Binder Variants Against an HPt Domain-Containing Protein

The target is an HPt domain-containing protein from unclassified Bacteroidota.

Target sequence: MSTQEPKPYNLKKLSGFLGDDPQQVVEMIGLFLETIPPELVLLKENAARGCFDEVATIAHRIKPSLDVFDLQQAMKVIRTLELFSKDGATQREVPALVEELTVTLQYALKIMADELRH

Starting minibinder sequence: MSRRAKRRALRRFARFLREVREETDDPEEAREHAEAIYETFGKPVFEGFEEELRELLEAIELEDFDEYIDRYEEAEEE

Predicted structure:
Amino acid sequence: MSTQEPKPYNLKKLSGFLGDDPQQVVEMIGLFLETIPPELVLLKENAARGCFDEVATIAHRIKPSLDVFDLQQAMKVIRTLELFSKDGATQREVPALVEELTVTLQYALKIMADELRH
Amino acid sequence: MSRRAKRRALRRFARFLREVREETDDPEEAREHAEAIYETFGKPVFEGFEEELRELLEAIELEDFDEYIDRYEEAEEE
Repeated sequence: MSTQEPKPYNLKKLSGFLGDDPQQVVEMIGLFLETIPPELVLLKENAARGCFDEVATIAHRIKPSLDVFDLQQAMKVIRTLELFSKDGATQREVPALVEELTVTLQYALKIMADELRH
Repeated sequence: MSRRAKRRALRRFARFLREVREETDDPEEAREHAEAIYETFGKPVFEGFEEELRELLEAIELEDFDEYIDRYEEAEEE
């Protein structure tokens, strides 16, 4: 029937870095699935506490991982999150951006995890 | 993994660094971004190529980085 919605990520960059070795790609997906959820918890905790410098630091830290998996929607959100966390005029928007990033990444993580099981 | 496969992966990583540099106004930030990817995903893959990778990561701060990458991609696979 009609095409399904595109995946929120693609593996072209990662696979290229790994010499098109499927075992290495699977291993790196596993690392991503283990690493990102704790970072999202830290983002939520720091946003709730008003520690916006730390929110910016965490966003900056995880952004390269999102780039490797070509997570374009998450990249847009995290760039805005980092920028808004650094400016007092926009900091009130930070909790909503953290929630948007969380929803976006949790969806991507679910799809990645489901594909590893197939 | 064979050395040939690692060298091909390294060349693809070099092309990716060009994109990182182009999207970043600050060469030092571009290097930081690239180093984070190396530490997280590249370290086991590029075992045996640490010095070449270090030189590549350092080169990202060059004003003529595009020319550096052009030469890098033209080098024979060895």

All structures and binding effects described here were computed rather than measured.

1. The change p.Val45Tyr, in binder helix 2, left predicted affinity about the same. Neither this variant nor the starting design could be placed reliably on the target, so no contacts could be compared. The starting design remained the parent, the best design so far.

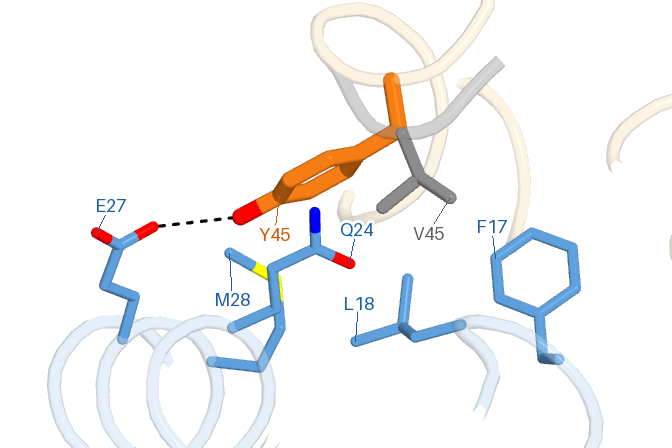
The p.Val45Tyr site near target Phe17, Leu18, Gln24, Glu27 and Met28, with the old side chain gray, the new one orange and target residues blue. The close-ups each come from a single predicted structure, whose polar contacts are dashed; the description keeps to bonds found in a majority of the models.

2. With p.Phe41Tyr, also in helix 2, predicted affinity increased. The binder now adopted a defined position, with Tyr41 lying against target Met28, Ser65, Val68 and Phe69 and hydrogen bonding to Ser65. Tyrosine probably suited this mostly nonpolar patch because its ring covered the hydrophobic residues while its hydroxyl satisfied the serine. This variant became the parent.

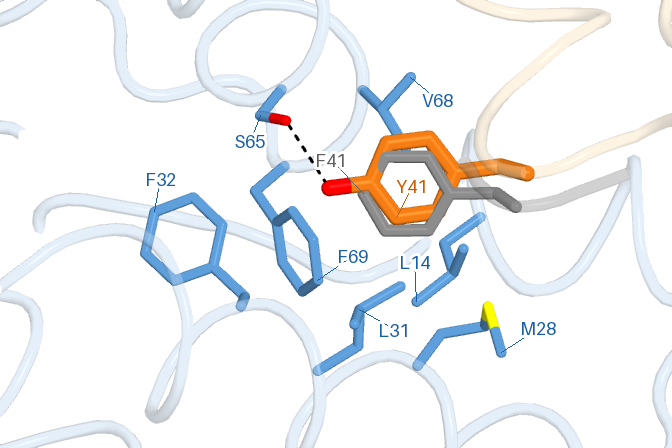
The p.Phe41Tyr site with target Met28, Ser65, Val68 and Phe69.

3. Introducing p.His33Asp in helix 2 increased predicted affinity. His33 had touched target Lys63, Pro64 and Asp67, with a hydrogen bond to Asp67. Asp33 retained only the Asp67 contact and brought two negative charges close together, so the contacts did not explain the gain. The change was carried forward.

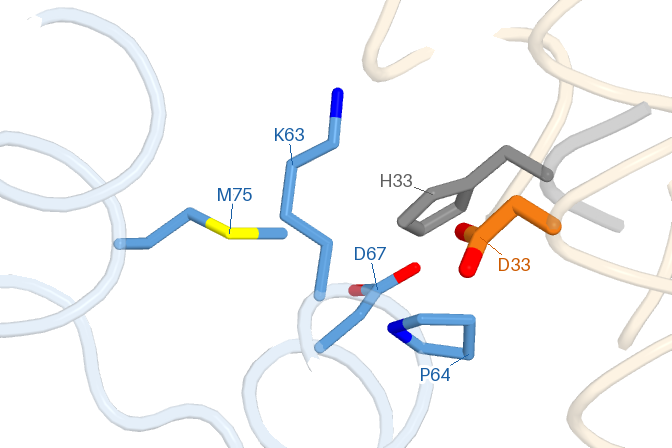
The p.His33Asp site with target Lys63, Pro64 and Asp67.

4. On the new parent, p.Val45Tyr decreased predicted affinity. Val45 had rested against target Leu18 and Gln24. Tyrosine kept both contacts, reached Met28 and hydrogen bonded to Glu27, but binder Asp33 lost touch with target Asp67. The larger ring may have shifted the helix, offsetting its local gains. Valine was retained.

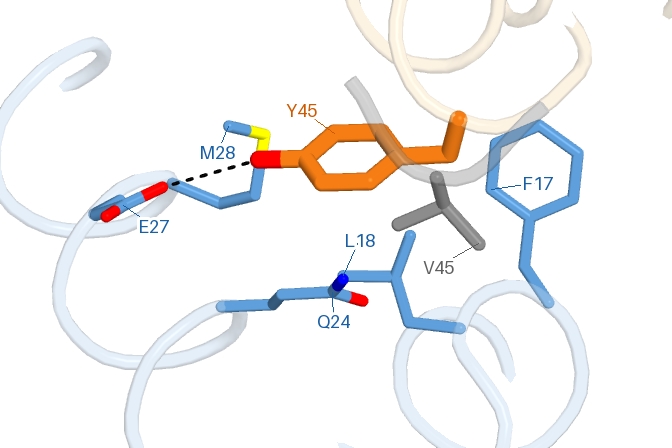
The p.Val45Tyr site with target Leu18, Gln24, Glu27 and Met28.

5. The reversion p.Tyr41Phe produced a large decrease in predicted affinity. Tyr41 had contacted target Met28, Leu31, Ser65, Val68 and Phe69, whereas the phenylalanine variant had no dependable binding position. Since the two side chains differ only by a hydroxyl, the hydrogen bond to Ser65 appeared to anchor the interface. Tyr41 stayed.

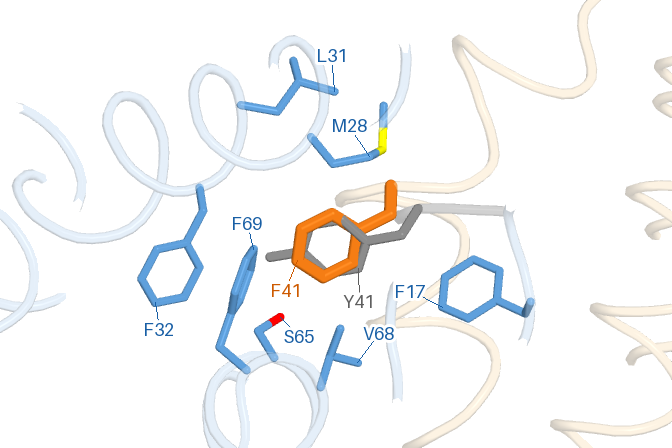
The p.Tyr41Phe site with target Met28, Leu31, Ser65, Val68 and Phe69.

6. Predicted affinity was essentially unchanged by p.Phe16Met in helix 1. Phenylalanine had touched target Lys13 and Phe17, and methionine touched only Phe17. A flexible nonpolar side chain evidently could stand in for the ring. The parent was kept.

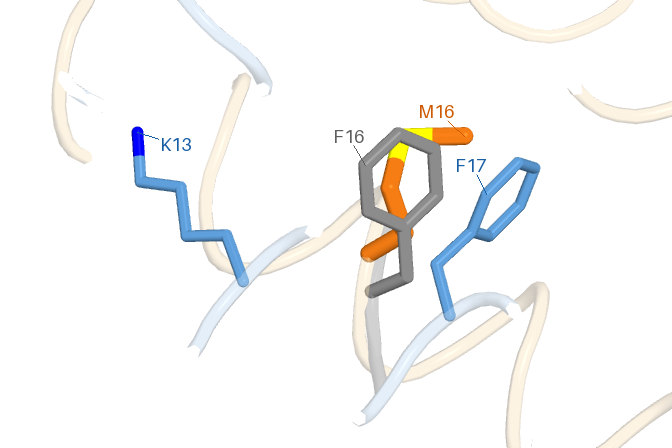
The p.Phe16Met site with target Lys13 and Phe17.

7. For p.Phe13Trp + p.Ile37Trp + p.Tyr41Leu, spanning helices 1 and 2, predicted affinity decreased sharply. In the parent, binder Phe13 met target Phe17, Ile37 met target Phe17, Pro64, Asp67 and Val68, and Tyr41 bonded to target Ser65. The variant could not be positioned with confidence. Losing the hydroxyl may have been enough, as variant 5 suggested, but the bulky tryptophans could also have crowded the interface. All three changes were discarded.

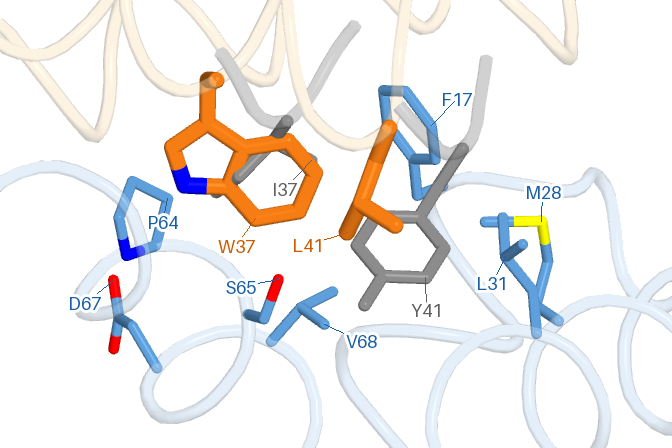
The p.Tyr41Leu and p.Ile37Trp sites with target Phe17, Met28, Pro64, Ser65 and Val68.

8. An increase in predicted affinity followed p.Thr24Phe, in the loop after helix 1. Threonine had made no persistent contact, but phenylalanine reached target Arg79. An aromatic ring can lie against arginine's aliphatic stem or its flat, charged end, and either could have extended the interface. This variant became the parent.

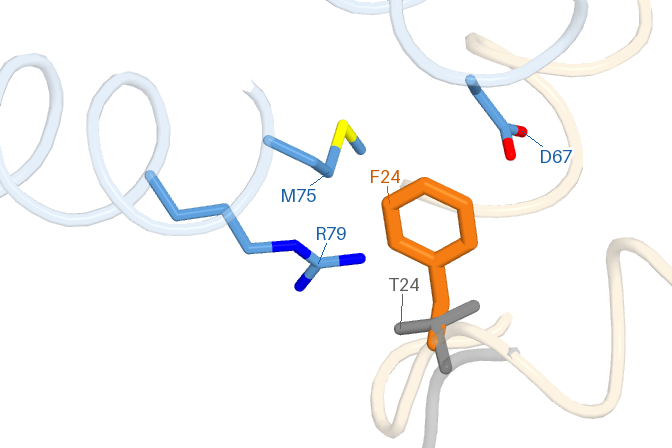
The p.Thr24Phe site with target Asp67, Met75 and Arg79.

9. With p.Phe46Tyr in helix 2, predicted affinity increased. The ring stayed against target Phe17, and the added hydroxyl hydrogen bonded to that residue's backbone. Binder Arg12 meanwhile lost its own bond to the Phe17 backbone. The exchange may have been favorable because a ring already in place sacrifices less freedom than a long arginine does. Tyr46 was carried forward.

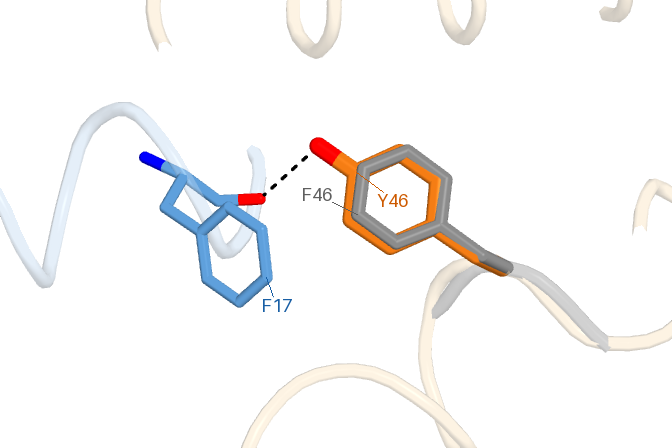
The p.Phe46Tyr site with target Phe17.

10. The change p.Ile37Leu, in helix 2, greatly decreased predicted affinity. Isoleucine had contacted target Phe17, Pro64, Asp67 and Val68, whereas leucine reached only Pro64 and Val68. Binder Glu19 also lost contact with target Lys13. The two side chains are isomers, so the fit probably depended on isoleucine's shape, which branches closer to the backbone. Ile37 was retained.

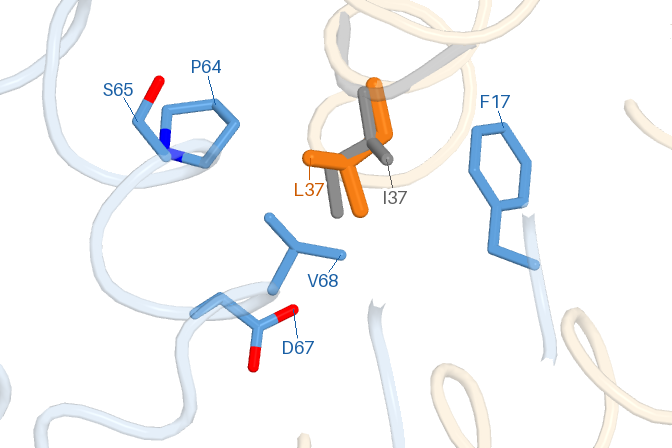
The p.Ile37Leu site with target Phe17, Pro64, Asp67 and Val68.

11. Combining p.Phe16Leu + p.Thr40Lys + p.Val45Tyr, in helices 1 and 2, decreased predicted affinity. Leu16 added target Lys13 to the existing Phe17 contact. Thr40 had only grazed target Met28 and Leu31, while Lys40 hydrogen bonded to the backbone of target Arg61. Tyr45 kept target Leu18 but lost Gln24. The decrease resembled that of variant 4, but could not be assigned to one change. The parent stood.

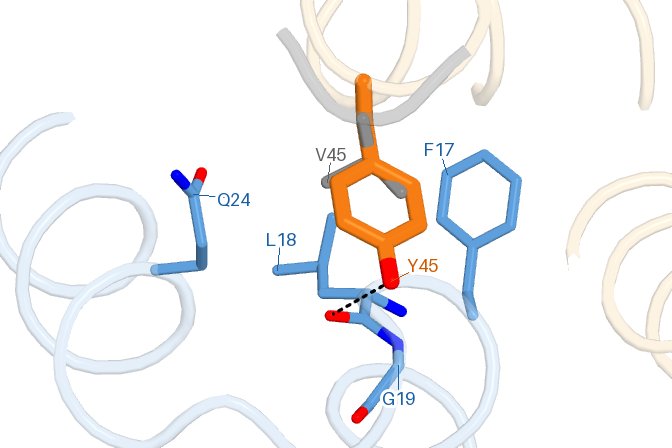
The p.Val45Tyr site with target Phe17, Leu18, Gly19 and Gln24.

12. Predicted affinity decreased with p.Glu23Asp + p.Val45Tyr + p.Glu47Ala, in helix 1, helix 2 and the following loop, respectively. Like glutamate, the shorter Asp23 formed a salt bridge with target Lys13 and sat near the like charge of target Asp67, but the backbone hydrogen bond with target Arg79 disappeared. Tyr45 again lost target Gln24, and neither residue at binder position 47 made a lasting contact. Either lost interaction could have contributed, and none of the changes was kept.

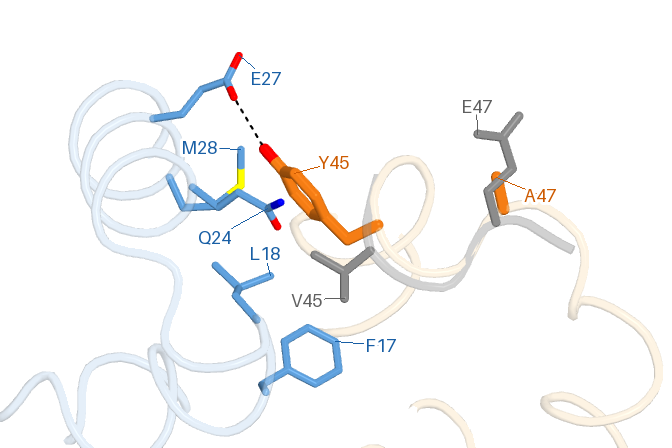
The p.Val45Tyr and p.Glu47Ala sites with target Leu18, Gln24, Glu27 and Met28.

13. On its own, p.Phe16Leu made no appreciable difference to predicted affinity. Leucine touched target Lys13 as well as Phe17, the only partner of the parent's phenylalanine. Together with variant 6, this suggested that the position tolerated several nonpolar shapes, and that the decrease in variant 11 involved its other changes. The parent was unchanged.

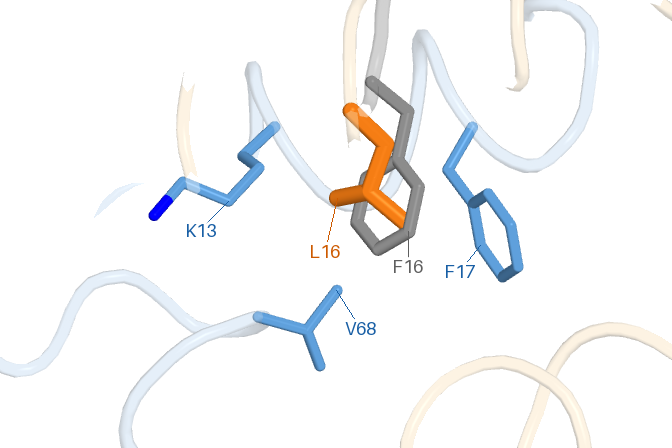
The p.Phe16Leu site with target Lys13, Phe17 and Val68.

14. The combination p.Arg12Asn + p.Phe16Leu + p.Leu56Met, in helices 1 and 3, increased predicted affinity. Arg12 had rested on target Gly19, whereas Asn12 only brushed Gly16, Phe17 and Gly19. Leu16 again met target Lys13 and Phe17, and binder position 56 had no sustained contact before or after. Binder Glu29 lost a salt bridge with target Lys63. These contacts offered no clear explanation. Because Leu16 alone had been neutral, the gain presumably required at least one of the other changes. All three entered the parent.

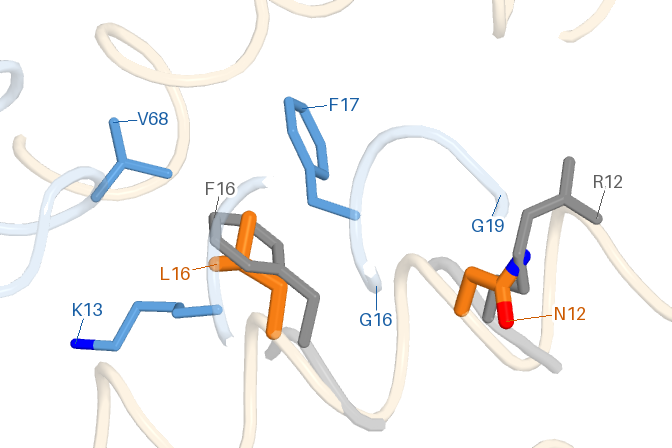
The p.Arg12Asn and p.Phe16Leu sites with target Lys13, Gly16, Phe17 and Gly19.

15. In this background, p.Val45Tyr left predicted affinity roughly level. Tyrosine preserved the contact with target Leu18 and exchanged Gln24 for Gly19. Its effect thus seemed to depend on the rest of the binder, although it had improved no parent. Val45 stayed.

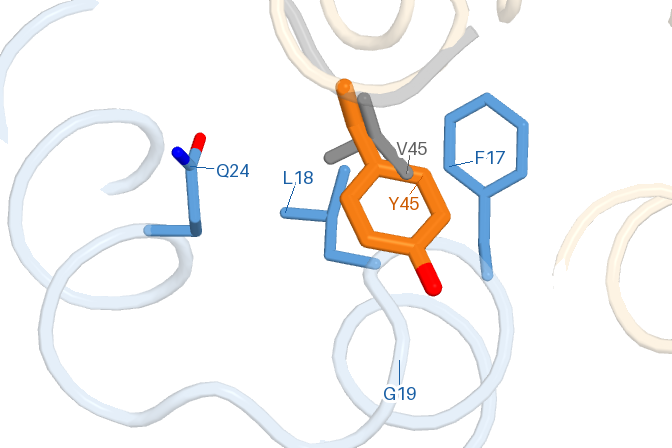
The p.Val45Tyr site with target Leu18, Gly19 and Gln24.

16. Little changed in predicted affinity with p.Thr40Lys in helix 2. Like threonine, lysine only skimmed target Met28 and Leu31. It also came lightly against Arg61 and Ser65, without the backbone hydrogen bond of variant 11. Such glancing contacts probably contributed little, and the change was not adopted.

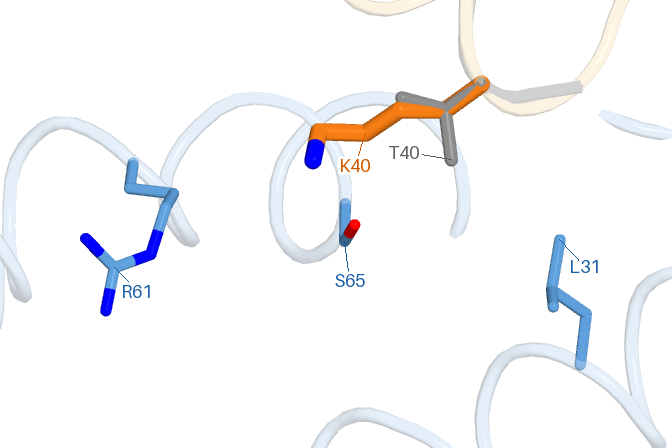
The p.Thr40Lys site with target Leu31, Arg61 and Ser65.

17. The change p.Lys6Arg, in helix 1, had no evident effect on predicted affinity. Neither side chain engaged the target consistently, and the positive charge was conserved. The parent was retained.

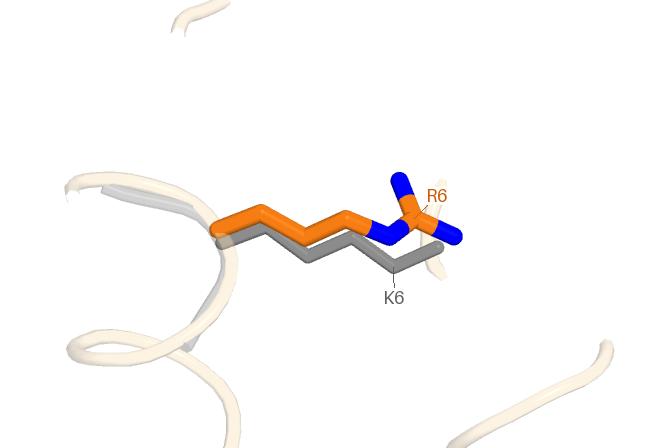
The p.Lys6Arg site, with no target residue close enough to be drawn.

The best design was variant 14, carrying p.Arg12Asn + p.Phe16Leu + p.Thr24Phe + p.His33Asp + p.Phe41Tyr + p.Phe46Tyr + p.Leu56Met. Its predicted affinity was far higher than that of the starting design, and its interface was modelled with confidence.

Final minibinder sequence: MSRRAKRRALRNFARLLREVREEFDDPEEAREDAEAIYETYGKPVYEGFEEELREMLEAIELEDFDEYIDRYEEAEEE

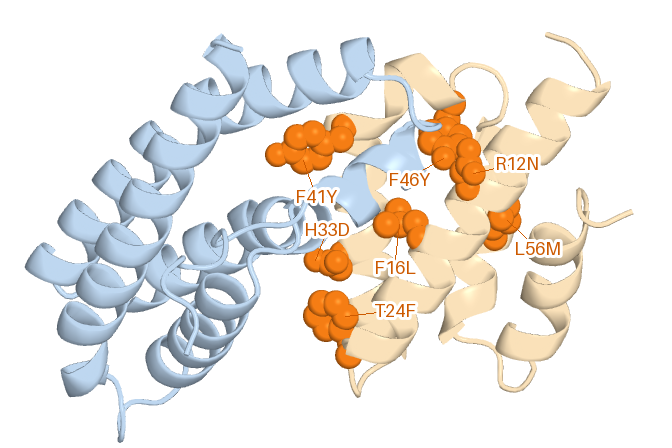
The final complex, with the target pale blue, the binder pale orange and the side chains that differ from the start as orange spheres.

Against this target, the predictions favored an interface centered on binder helix 2. Position 41 needed tyrosine, with its ring against target Met28, Leu31, Val68 and Phe69 and its hydroxyl bonded to Ser65. Position 37 favored isoleucine, fitted among target Phe17, Pro64, Asp67 and Val68. Target Phe17 was also met by binder Phe13, by a nonpolar residue at position 16, and by Tyr46, which bonded to its backbone. Small nonpolar side chains filled out the surface, with binder Ala36 against target Pro64 and Val45 against target Leu18 and Gln24. Toward the edge, the models favored phenylalanine at binder position 24 beside target Arg79, and retained Glu23 paired with target Lys13. Aspartate was preferred to histidine at binder position 33, for reasons the contacts did not reveal.

The predictions argued most strongly against removing the hydroxyl at position 41 or substituting leucine at position 37. They also gave no reason to enlarge Val45 to tyrosine, which was neutral at best even though it could make additional contacts.